# A nanobody against thioredoxin 1, one side chain at a time

The surface this nanobody covered was made of two helical stretches, the loops beside them and a strand carrying several charged side chains. It belonged to thioredoxin 1 from Desulfocapsaceae. Nothing was tested at the bench: the structures and all effects on binding were computed predictions.

The target sequence: MEEKITLLNRESFGEFVKNNDCLVAFFKSKCPNCKVLLKVMEKCKAGRPEIAMACISSEDEEAVARMLAIGRVPTVLVYKGGEEKTRKSGVMKPAELEDLYLRA

The starting nanobody, 122 residues long: QVQLQESGGGLVQAGGSLRLSCAASGNISTIRVRGWYRQAPGKEREFVASINRGGRIFYADSVKGRFTISRDNAKNTVYLQMNSLKPEDTAVYYCAVLAYLSPRSGYLIVYWGQGTQVTVSS

Predicted starting complex, target first:
């Protein structure tokens, strides 16, 4: 059972969200809250391994982040059926992240 | 493989309104996000508003409450209704789309329109 969060780039982001119902977090390298959210995602993934989860650097992939109106990091997006259903910026508890995904 | 044609810019007095249009042609089924951006002289291009394929809408804080993005899927056209215009809104406004390179590709690319000038006089 894989518990890791997949790291995406511009070549893999589109394919990932096209083919998976998923959580995708935008992050930056010098971002303490991004590290907190990633640990929350790892905890959520351990309890719900069926949820595909990934992250992507907003600073390395500025064009994608800009077109998706990513203004703050961390920001997590929920994709279902290849379309973004909802998003939330900032840190949250594992139960809140799970609810964000399940209710979308 | 997506072409964009903007229209609707012009000169308007402060407090006035304009409506921009952006028609898309070509591989329109590949489009995931449609948006508006603007660039004032000497400044970087900035996000204004977007609508994704599922209908979620986002606005820059500077335009919330004054600008409305909408779409007409039958005409493959996105609109930006700009009300209560201020001199600070003066810029070239660009339509842009985020789209897959082709229906089978997972590679995303950005297509830009030519831009339309909006000038708000005081």
């Amino acid at each position: 059972m894989e518990e890791k969060i997949t790291l995406l780039n511009r070549e893999s982001f589109g394919e990932f969200v096209k083919n998976n119902d998923c959580l995708v977090a935008f992050f930056k390298s010098k971002c303490p809250n991004c590290k907190v959210l990633l640990k929350v995602m790892e905890k959520c993934k351990a309890g719900r391994p069926e949820i595909a989860m990934a992250c992507i650097s907003s600073e390395d992939e500025e064009a994608v982040a800009r077109m998706l109106a990513i203004g703050r990091v961390p920001t997590v997006l929920v994709y279902k059926g290849g379309e973004e259903k909802t998003r939330k910026s900032g840190v949250m508890k594992p139960a809140e992240l799970e609810d964000l995904y399940l209710r979308a | 493989q997506v072409q964009l044609q903007e229209s609707g810019g012009g000169l308007v007095q402060a407090g006035g309104s304009l409506r921009l249009s952006c028609a898309a042609s070509g591989n329109i089924s590949t489009i995931r996000v449609r948006g508006w951006y603007r660039q004032a002289p000497g400044k970087e291009r900035e996000f204004v508003a977007s609508i994704n394929r599922g209908g979620r809408i986002f606005y820059a804080d500077s335009v919330k409450g004054r600008f409305t993005i909408s779409r007409d899927n039958a005409k493959n056209t996105v609109y930006l209704q700009m009300n209560s215009l201020k001199p600070e809104d003066t810029a070239v406004y660009y339509c842009a789309v985020l789209a897959y390179l082709s229906p089978r590709s997972g590679y995303l690319i950005v297509y830009w329109g030519q831009g339309t000038q909006v000038t708000v006089s005081s």

Residues are numbered sequentially along each chain, with no antibody numbering scheme.

In the starting model, the binder's CDR3 lay across the helices, reaching target Phe13, Gly14, Lys18, Met67 and Leu68, as well as Arg10 and Glu11 in a loop. Framework residues met target Arg66, Met67 and Ala69. Arginines from CDR1 and CDR2 faced the strand, with its Glu83 and Glu84.

Each design carried one swap and was compared with the reference, the best design up to that point.

## 1. S105K

S105K, in CDR3, underperformed the starting design in silico. The backbone of binder Ser105 had formed a hydrogen bond with target Lys18, whereas the new lysine only grazed that residue. Setting one positive side chain near another may have disfavored the local arrangement. The starting design remained the reference.

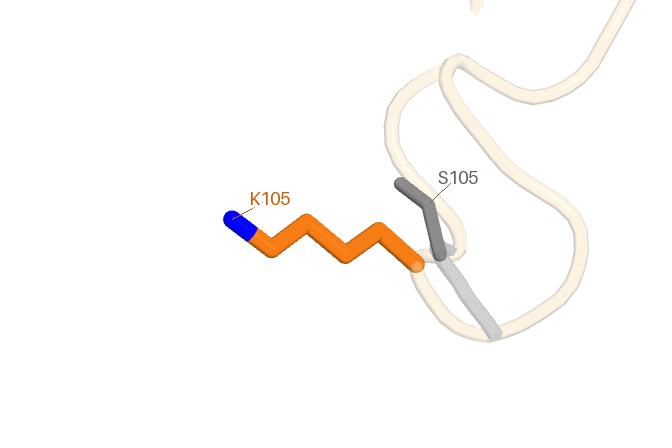
The S105K site, with the old side chain in gray and the new one in orange; target residues, blue in these close-ups, are too distant to appear here. Here and below, any dashes link polar atoms that lie close in one sampled model; some don't hold up in repeat predictions, and the text doesn't count them.

## 2. L98F

L98F, also in CDR3, brought a large predicted loss. Binder Leu98 had rested against target Met67 and Leu68, a hydrophobic patch well suited to an aliphatic side chain. With phenylalanine, the complex could not be modelled with confidence. A rigid ring may have been too bulky for the space, though no reliable contacts were available to check that idea.

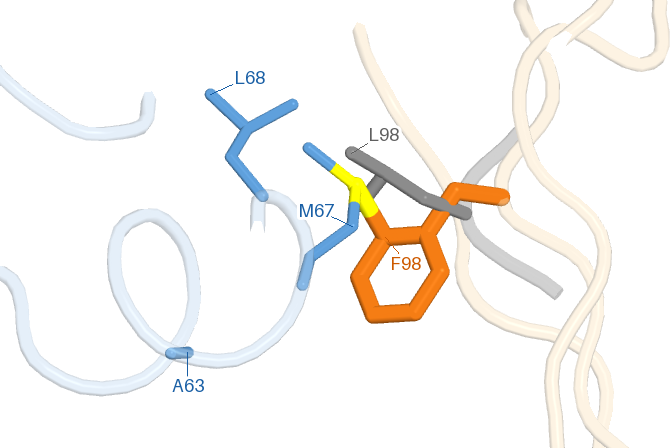
The L98F swap beside target Ala63, Met67 and Leu68.

## 3. R56I

With R56I in CDR2, the design ranked better. Binder Arg56 had made a salt bridge with target Glu84, hydrogen-bonded to the backbone of Lys85 and touched Thr86. Isoleucine gave all that up and simply leaned on Lys85, while binder Tyr37 lost its packing against target Arg66.

Why might losing a salt bridge help? Exposed ion pairs often contribute little, and a long, flexible arginine is costly to hold still. A compact hydrophobic group may have fitted the strand more economically. R56I was carried forward in the new reference.

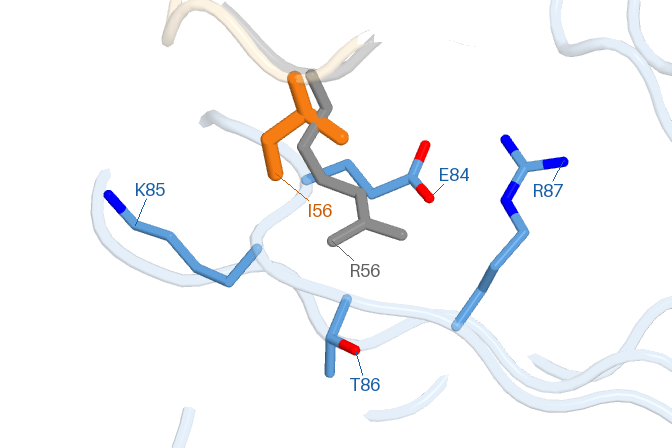
The R56I swap with target Glu84, Lys85, Thr86 and Arg87.

## 4. R32F

R32F, in CDR1, was far inferior by the score. Binder Arg32 had formed a salt bridge with target Glu83, and the phenylalanine instead settled against Phe13, Val17 and Tyr79. Some backbone hydrogen bonds appeared elsewhere, while the one from binder Ser105 to target Lys18 disappeared. The new hydrophobic contacts apparently could not make up for this particular ion pair.

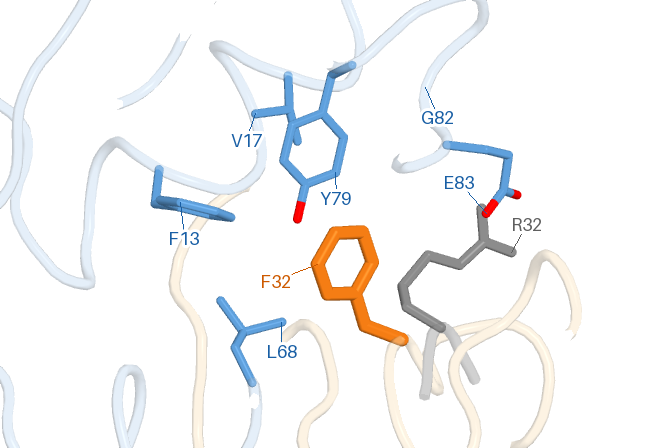
The R32F swap among target Phe13, Val17, Tyr79 and Glu83.

## 5. L98W

L98W ranked far worse than the reference. Where the binder's leucine had touched target Met67 and Leu68, tryptophan touched Val64 and Met67. Binder Tyr107 also lost contact with target Arg10. The large indole probably could not sit where leucine did, so extra hydrophobic surface bought nothing.

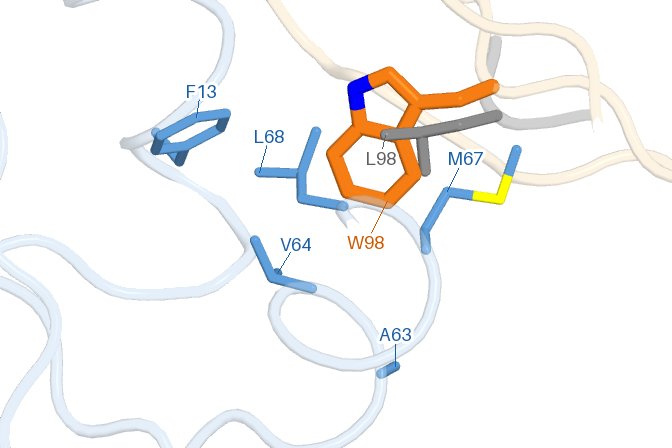
The L98W swap near target Phe13, Val64, Met67 and Leu68.

## 6. R53M

R53M, in CDR2, left the ranking about where it was. Binder Arg53 had lain against target Glu83 and formed a salt bridge with it, while methionine hardly reached it. In CDR3, backbone hydrogen bonds to target Gly14 and Arg10 replaced other contacts with Gly14 and Lys18.

This salt bridge therefore looked dispensable, perhaps because binder Arg32 already paired with the same glutamate. The reference did not change.

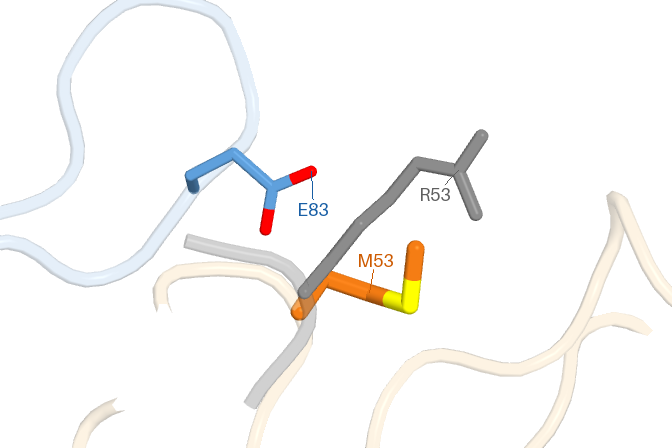
The R53M swap next to target Glu83.

## 7. L98Y

L98Y produced a large predicted loss. The binder's leucine contacts with target Met67 and Leu68 gave way to a complex whose arrangement was too uncertain to interpret. Like the other aromatics, tyrosine was plausibly the wrong shape, and it also brought a hydroxyl to a greasy patch.

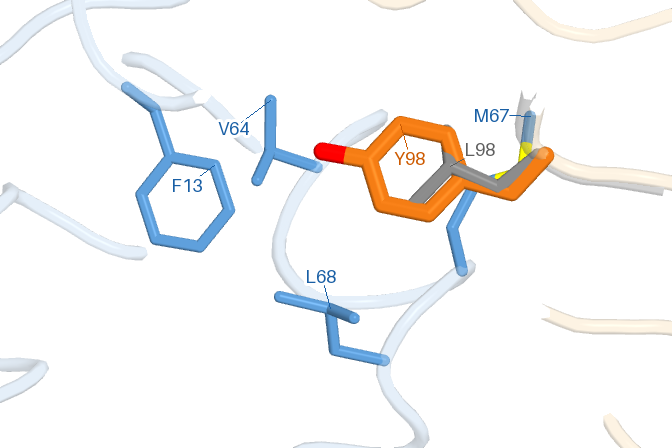
The L98Y swap with target Phe13, Val64, Met67 and Leu68.

## 8. V110E

For V110E, in CDR3, the prediction was essentially a tie. Binder Val110 had touched target Met67. Glutamate kept that contact and added a salt bridge with Arg66, while binder Tyr37 regained its packing against Arg66 and CDR3 traded several hydrogen bonds.

The new ion pair may only have repaid the cost of stripping water from a charge beside a hydrophobic patch. Valine stayed in the reference.

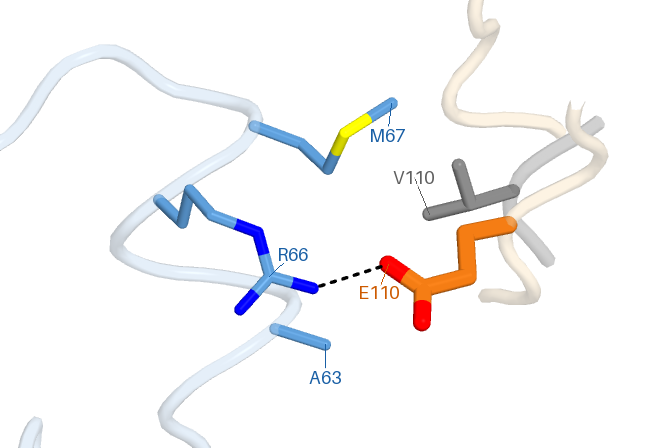
The V110E swap alongside target Ala63, Arg66 and Met67.

## 9. R53S

R53S outperformed the reference in silico. The binder's salt bridge from Arg53 to target Glu83 became a hydrogen bond from serine, and binder Ile56 now reached target Glu84. In CDR3, the backbones of Gly106 and Leu108 bonded to those of target Gly14 and Arg10, displacing other contacts with Gly14 and Lys18.

Those CDR3 changes had also accompanied R53M, so they were unlikely to explain the gain alone. More plausibly, a small polar side chain satisfied Glu83 while letting CDR2 sit closer. The reference now carried R53S+R56I.

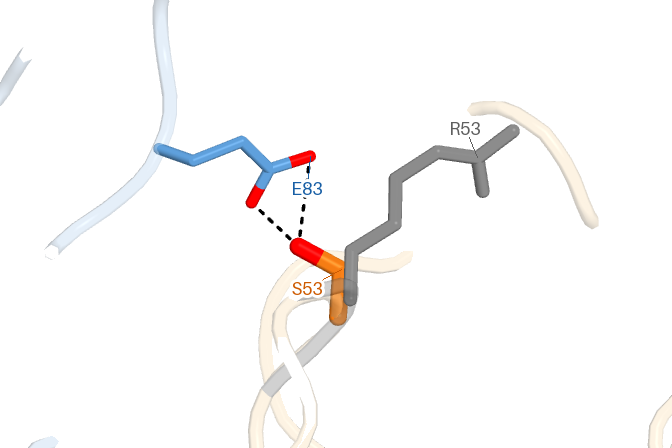
The R53S swap facing target Glu83.

## 10. G106H

G106H, in CDR3, ranked far worse. Binder Gly106 had made a backbone-to-backbone hydrogen bond with target Gly14. Histidine lost it and lay against Glu15 instead. Binder Leu108 also lost its backbone bond to target Arg10 and its contact with Val64, despite some new loop contacts with Gly14. Glycine permits a close approach and unusual backbone angles, and the loop may have needed either.

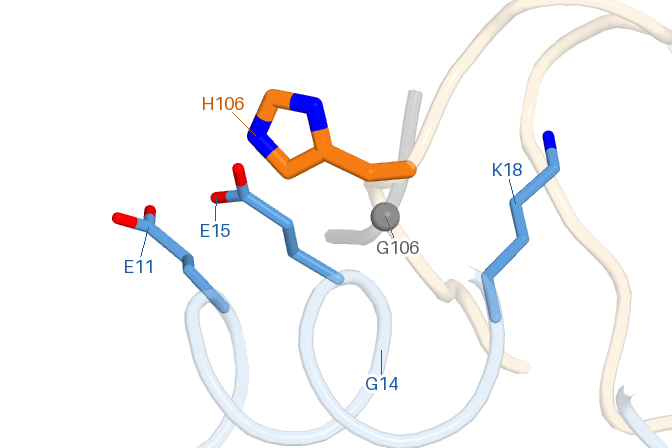
The G106H swap near target Glu11, Gly14, Glu15 and Lys18.

## 11. V110T

V110T came out inferior by the score. Threonine, nearly valine's shape, still touched target Met67. However, the binder's CDR3 backbone bonds to target Gly14 and Arg10 were exchanged for other hydrogen bonds.

One reading was that a polar group next to Met67 carried a cost, which glutamate had offset by reaching Arg66 and threonine could not. The direct contacts alone did not settle it.

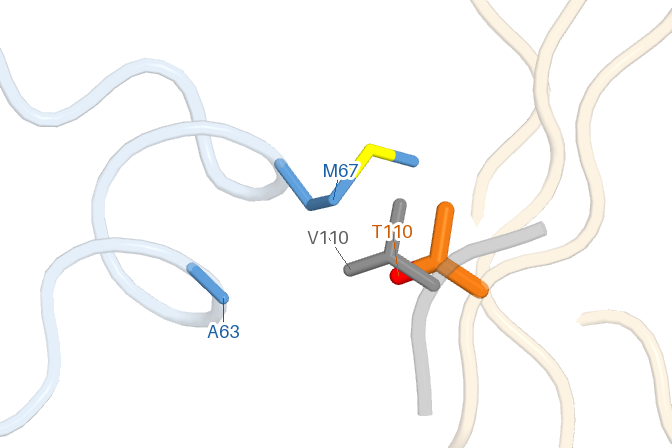
The V110T swap beside target Ala63 and Met67.

## 12. I56L

I56L, in CDR2, made no clear difference in silico. Leucine covered target Glu84 and Lys85 just as the binder's isoleucine had, and backbone hydrogen bonds to target Glu83 and Lys18 appeared elsewhere. The position seemed to accept a medium-sized aliphatic side chain with either branching pattern. Isoleucine was retained.

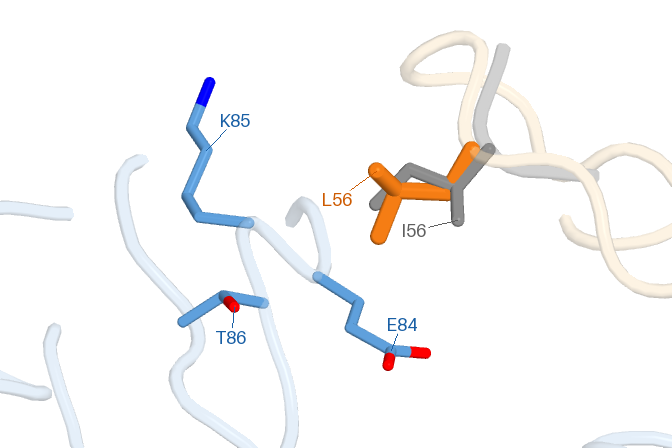
The I56L swap with target Glu84, Lys85 and Thr86.

## 13. G106N

G106N underperformed in silico. Like histidine, asparagine touched target Glu15 and gave up the backbone bond to Gly14, and binder Leu108 again lost its hold on target Arg10 and Val64. New contacts included a hydrogen bond from binder Tyr107 to Arg10. The milder penalty fitted asparagine's smaller size and its tolerance of glycine-like backbone angles, but having no side chain still seemed preferable.

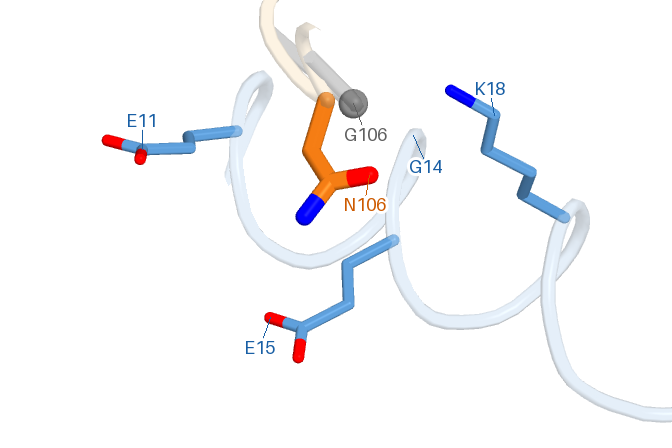
The G106N swap near target Glu11, Gly14, Glu15 and Lys18.

## 14. L108V

A large predicted loss followed L108V in CDR3. Binder Leu108 had reached target Phe13 and Val64, linking the two helical stretches. Valine kept the backbone bond to Arg10 and touched that residue, but reached neither hydrophobic partner. Nearby, binder Leu98 shifted from target Leu68 toward Val64. A side chain just one carbon shorter probably left this patch underfilled.

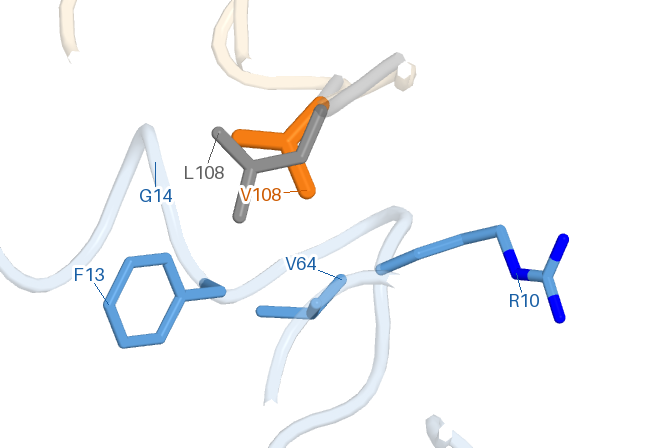
The L108V swap among target Arg10, Phe13, Gly14 and Val64.

## 15. R32Y

R32Y, in CDR1, ranked far below the reference. Tyrosine stacked against target Tyr79 and hydrogen-bonded to it, but the binder's salt bridge to Glu83 was gone. No other contacts changed, which pointed to the ion pair as something a polar aromatic could not replace.

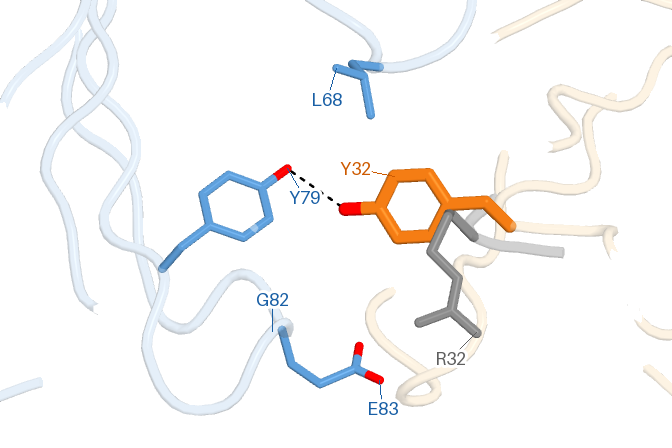
The R32Y swap with target Leu68, Tyr79, Gly82 and Glu83.

## 16. R32T

R32T was also far inferior by the score. The binder lost its salt bridge to target Glu83, and the short threonine found no lasting partner. Since small and large replacements had both fared badly, bulk was an unlikely explanation. Arginine's charge and reach were the more probable requirement.

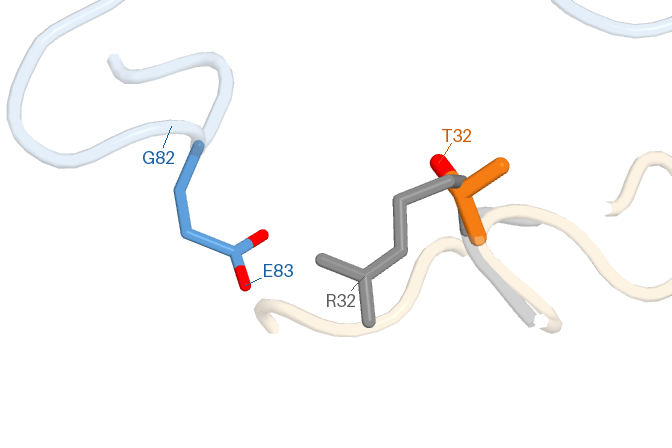
The R32T swap near target Gly82 and Glu83.

## 17. L98F

L98F, tried again on the reference carrying R53S+R56I, once more gave a large predicted loss. Binder Leu98 had still been nestled against target Met67 and Leu68, and with phenylalanine no dependable binding geometry emerged. The changes in CDR2 had evidently not made the ring any easier to accommodate.

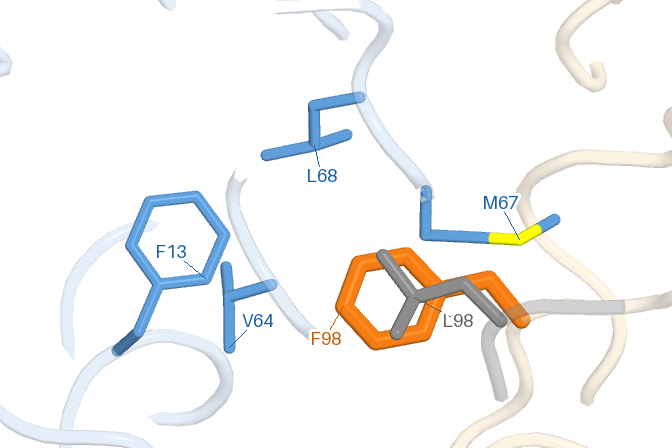
The L98F swap with target Phe13, Val64, Met67 and Leu68.

## 18. Y107Q

Y107Q, in CDR3, ranked level with the reference. Binder Tyr107 had touched target Arg10 and Glu11, while glutamine kept only Glu11. Against this charged loop, the aromatic ring apparently contributed little that a polar side chain could not. The swap was not carried forward.

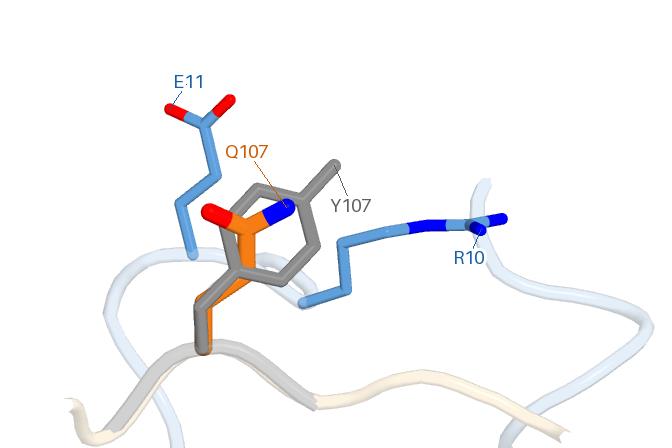
The Y107Q swap beside target Arg10 and Glu11.

## 19. N52Q

N52Q, in CDR2, delivered a predicted gain. Binder Asn52 had only brushed target Glu84. Glutamine, longer by a methylene, lay against it and formed a hydrogen bond, and the backbone of binder Gly54 bonded to target Glu83. That backbone bond had also appeared with I56L without benefit, so the amide's extra reach was the likelier cause. N52Q joined the reference.

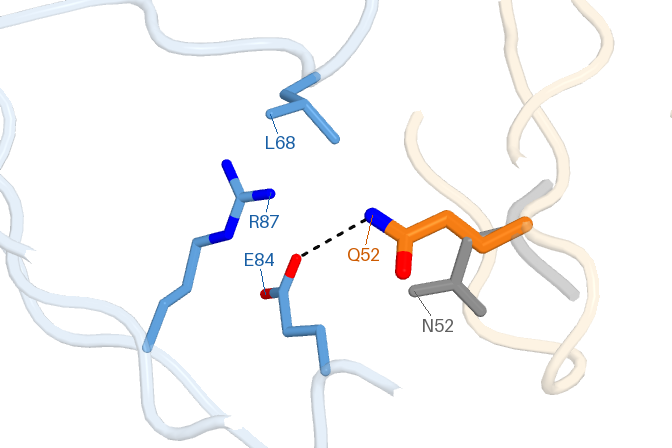
The N52Q swap with target Leu68, Glu84 and Arg87.

## What this target wanted from a binder

The best design overall was N52Q+R53S+R56I, with every retained swap in CDR2. It ranked far better than the starting nanobody, and its interface was predicted with confidence.

The final sequence: QVQLQESGGGLVQAGGSLRLSCAASGNISTIRVRGWYRQAPGKEREFVASIQSGGIIFYADSVKGRFTISRDNAKNTVYLQMNSLKPEDTAVYYCAVLAYLSPRSGYLIVYWGQGTQVTVSS

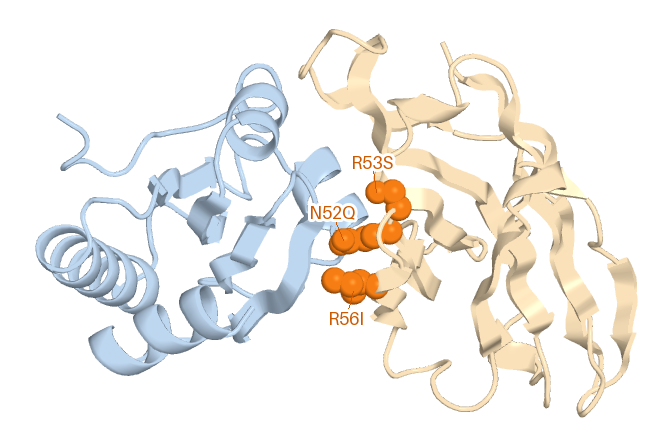
The whole final complex, with the target in pale blue, the binder in pale orange and the side chains that differ from the start as orange spheres.

On the helices, the predictions favored closely fitted aliphatic side chains: binder Leu98 against target Met67 and Leu68, and binder Leu108 against Phe13 and Val64. They also favored glycine at binder position 106, whose backbone bonded to target Gly14. Binder Tyr37, Phe47, Phe58 and Tyr100 supplied further contacts but were never varied.

Along the strand, the predictions favored keeping binder Arg32 paired with target Glu83. In CDR2 they preferred neutral side chains: glutamine at 52 to reach target Glu84, serine at 53 for Glu83, and isoleucine or leucine at 56 over Glu84 and Lys85. There was some latitude at binder position 107, which accepted glutamine, and at 110, which accepted glutamate.

The changes to avoid, by these predictions, were aromatics at 98, shortening Leu108, adding a side chain at 106 and replacing Arg32, with lesser penalties for lysine at 105 and threonine at 110. Salt bridges had to be judged individually, since the one from Arg32 appeared essential while those from CDR2 could be traded for a predicted gain.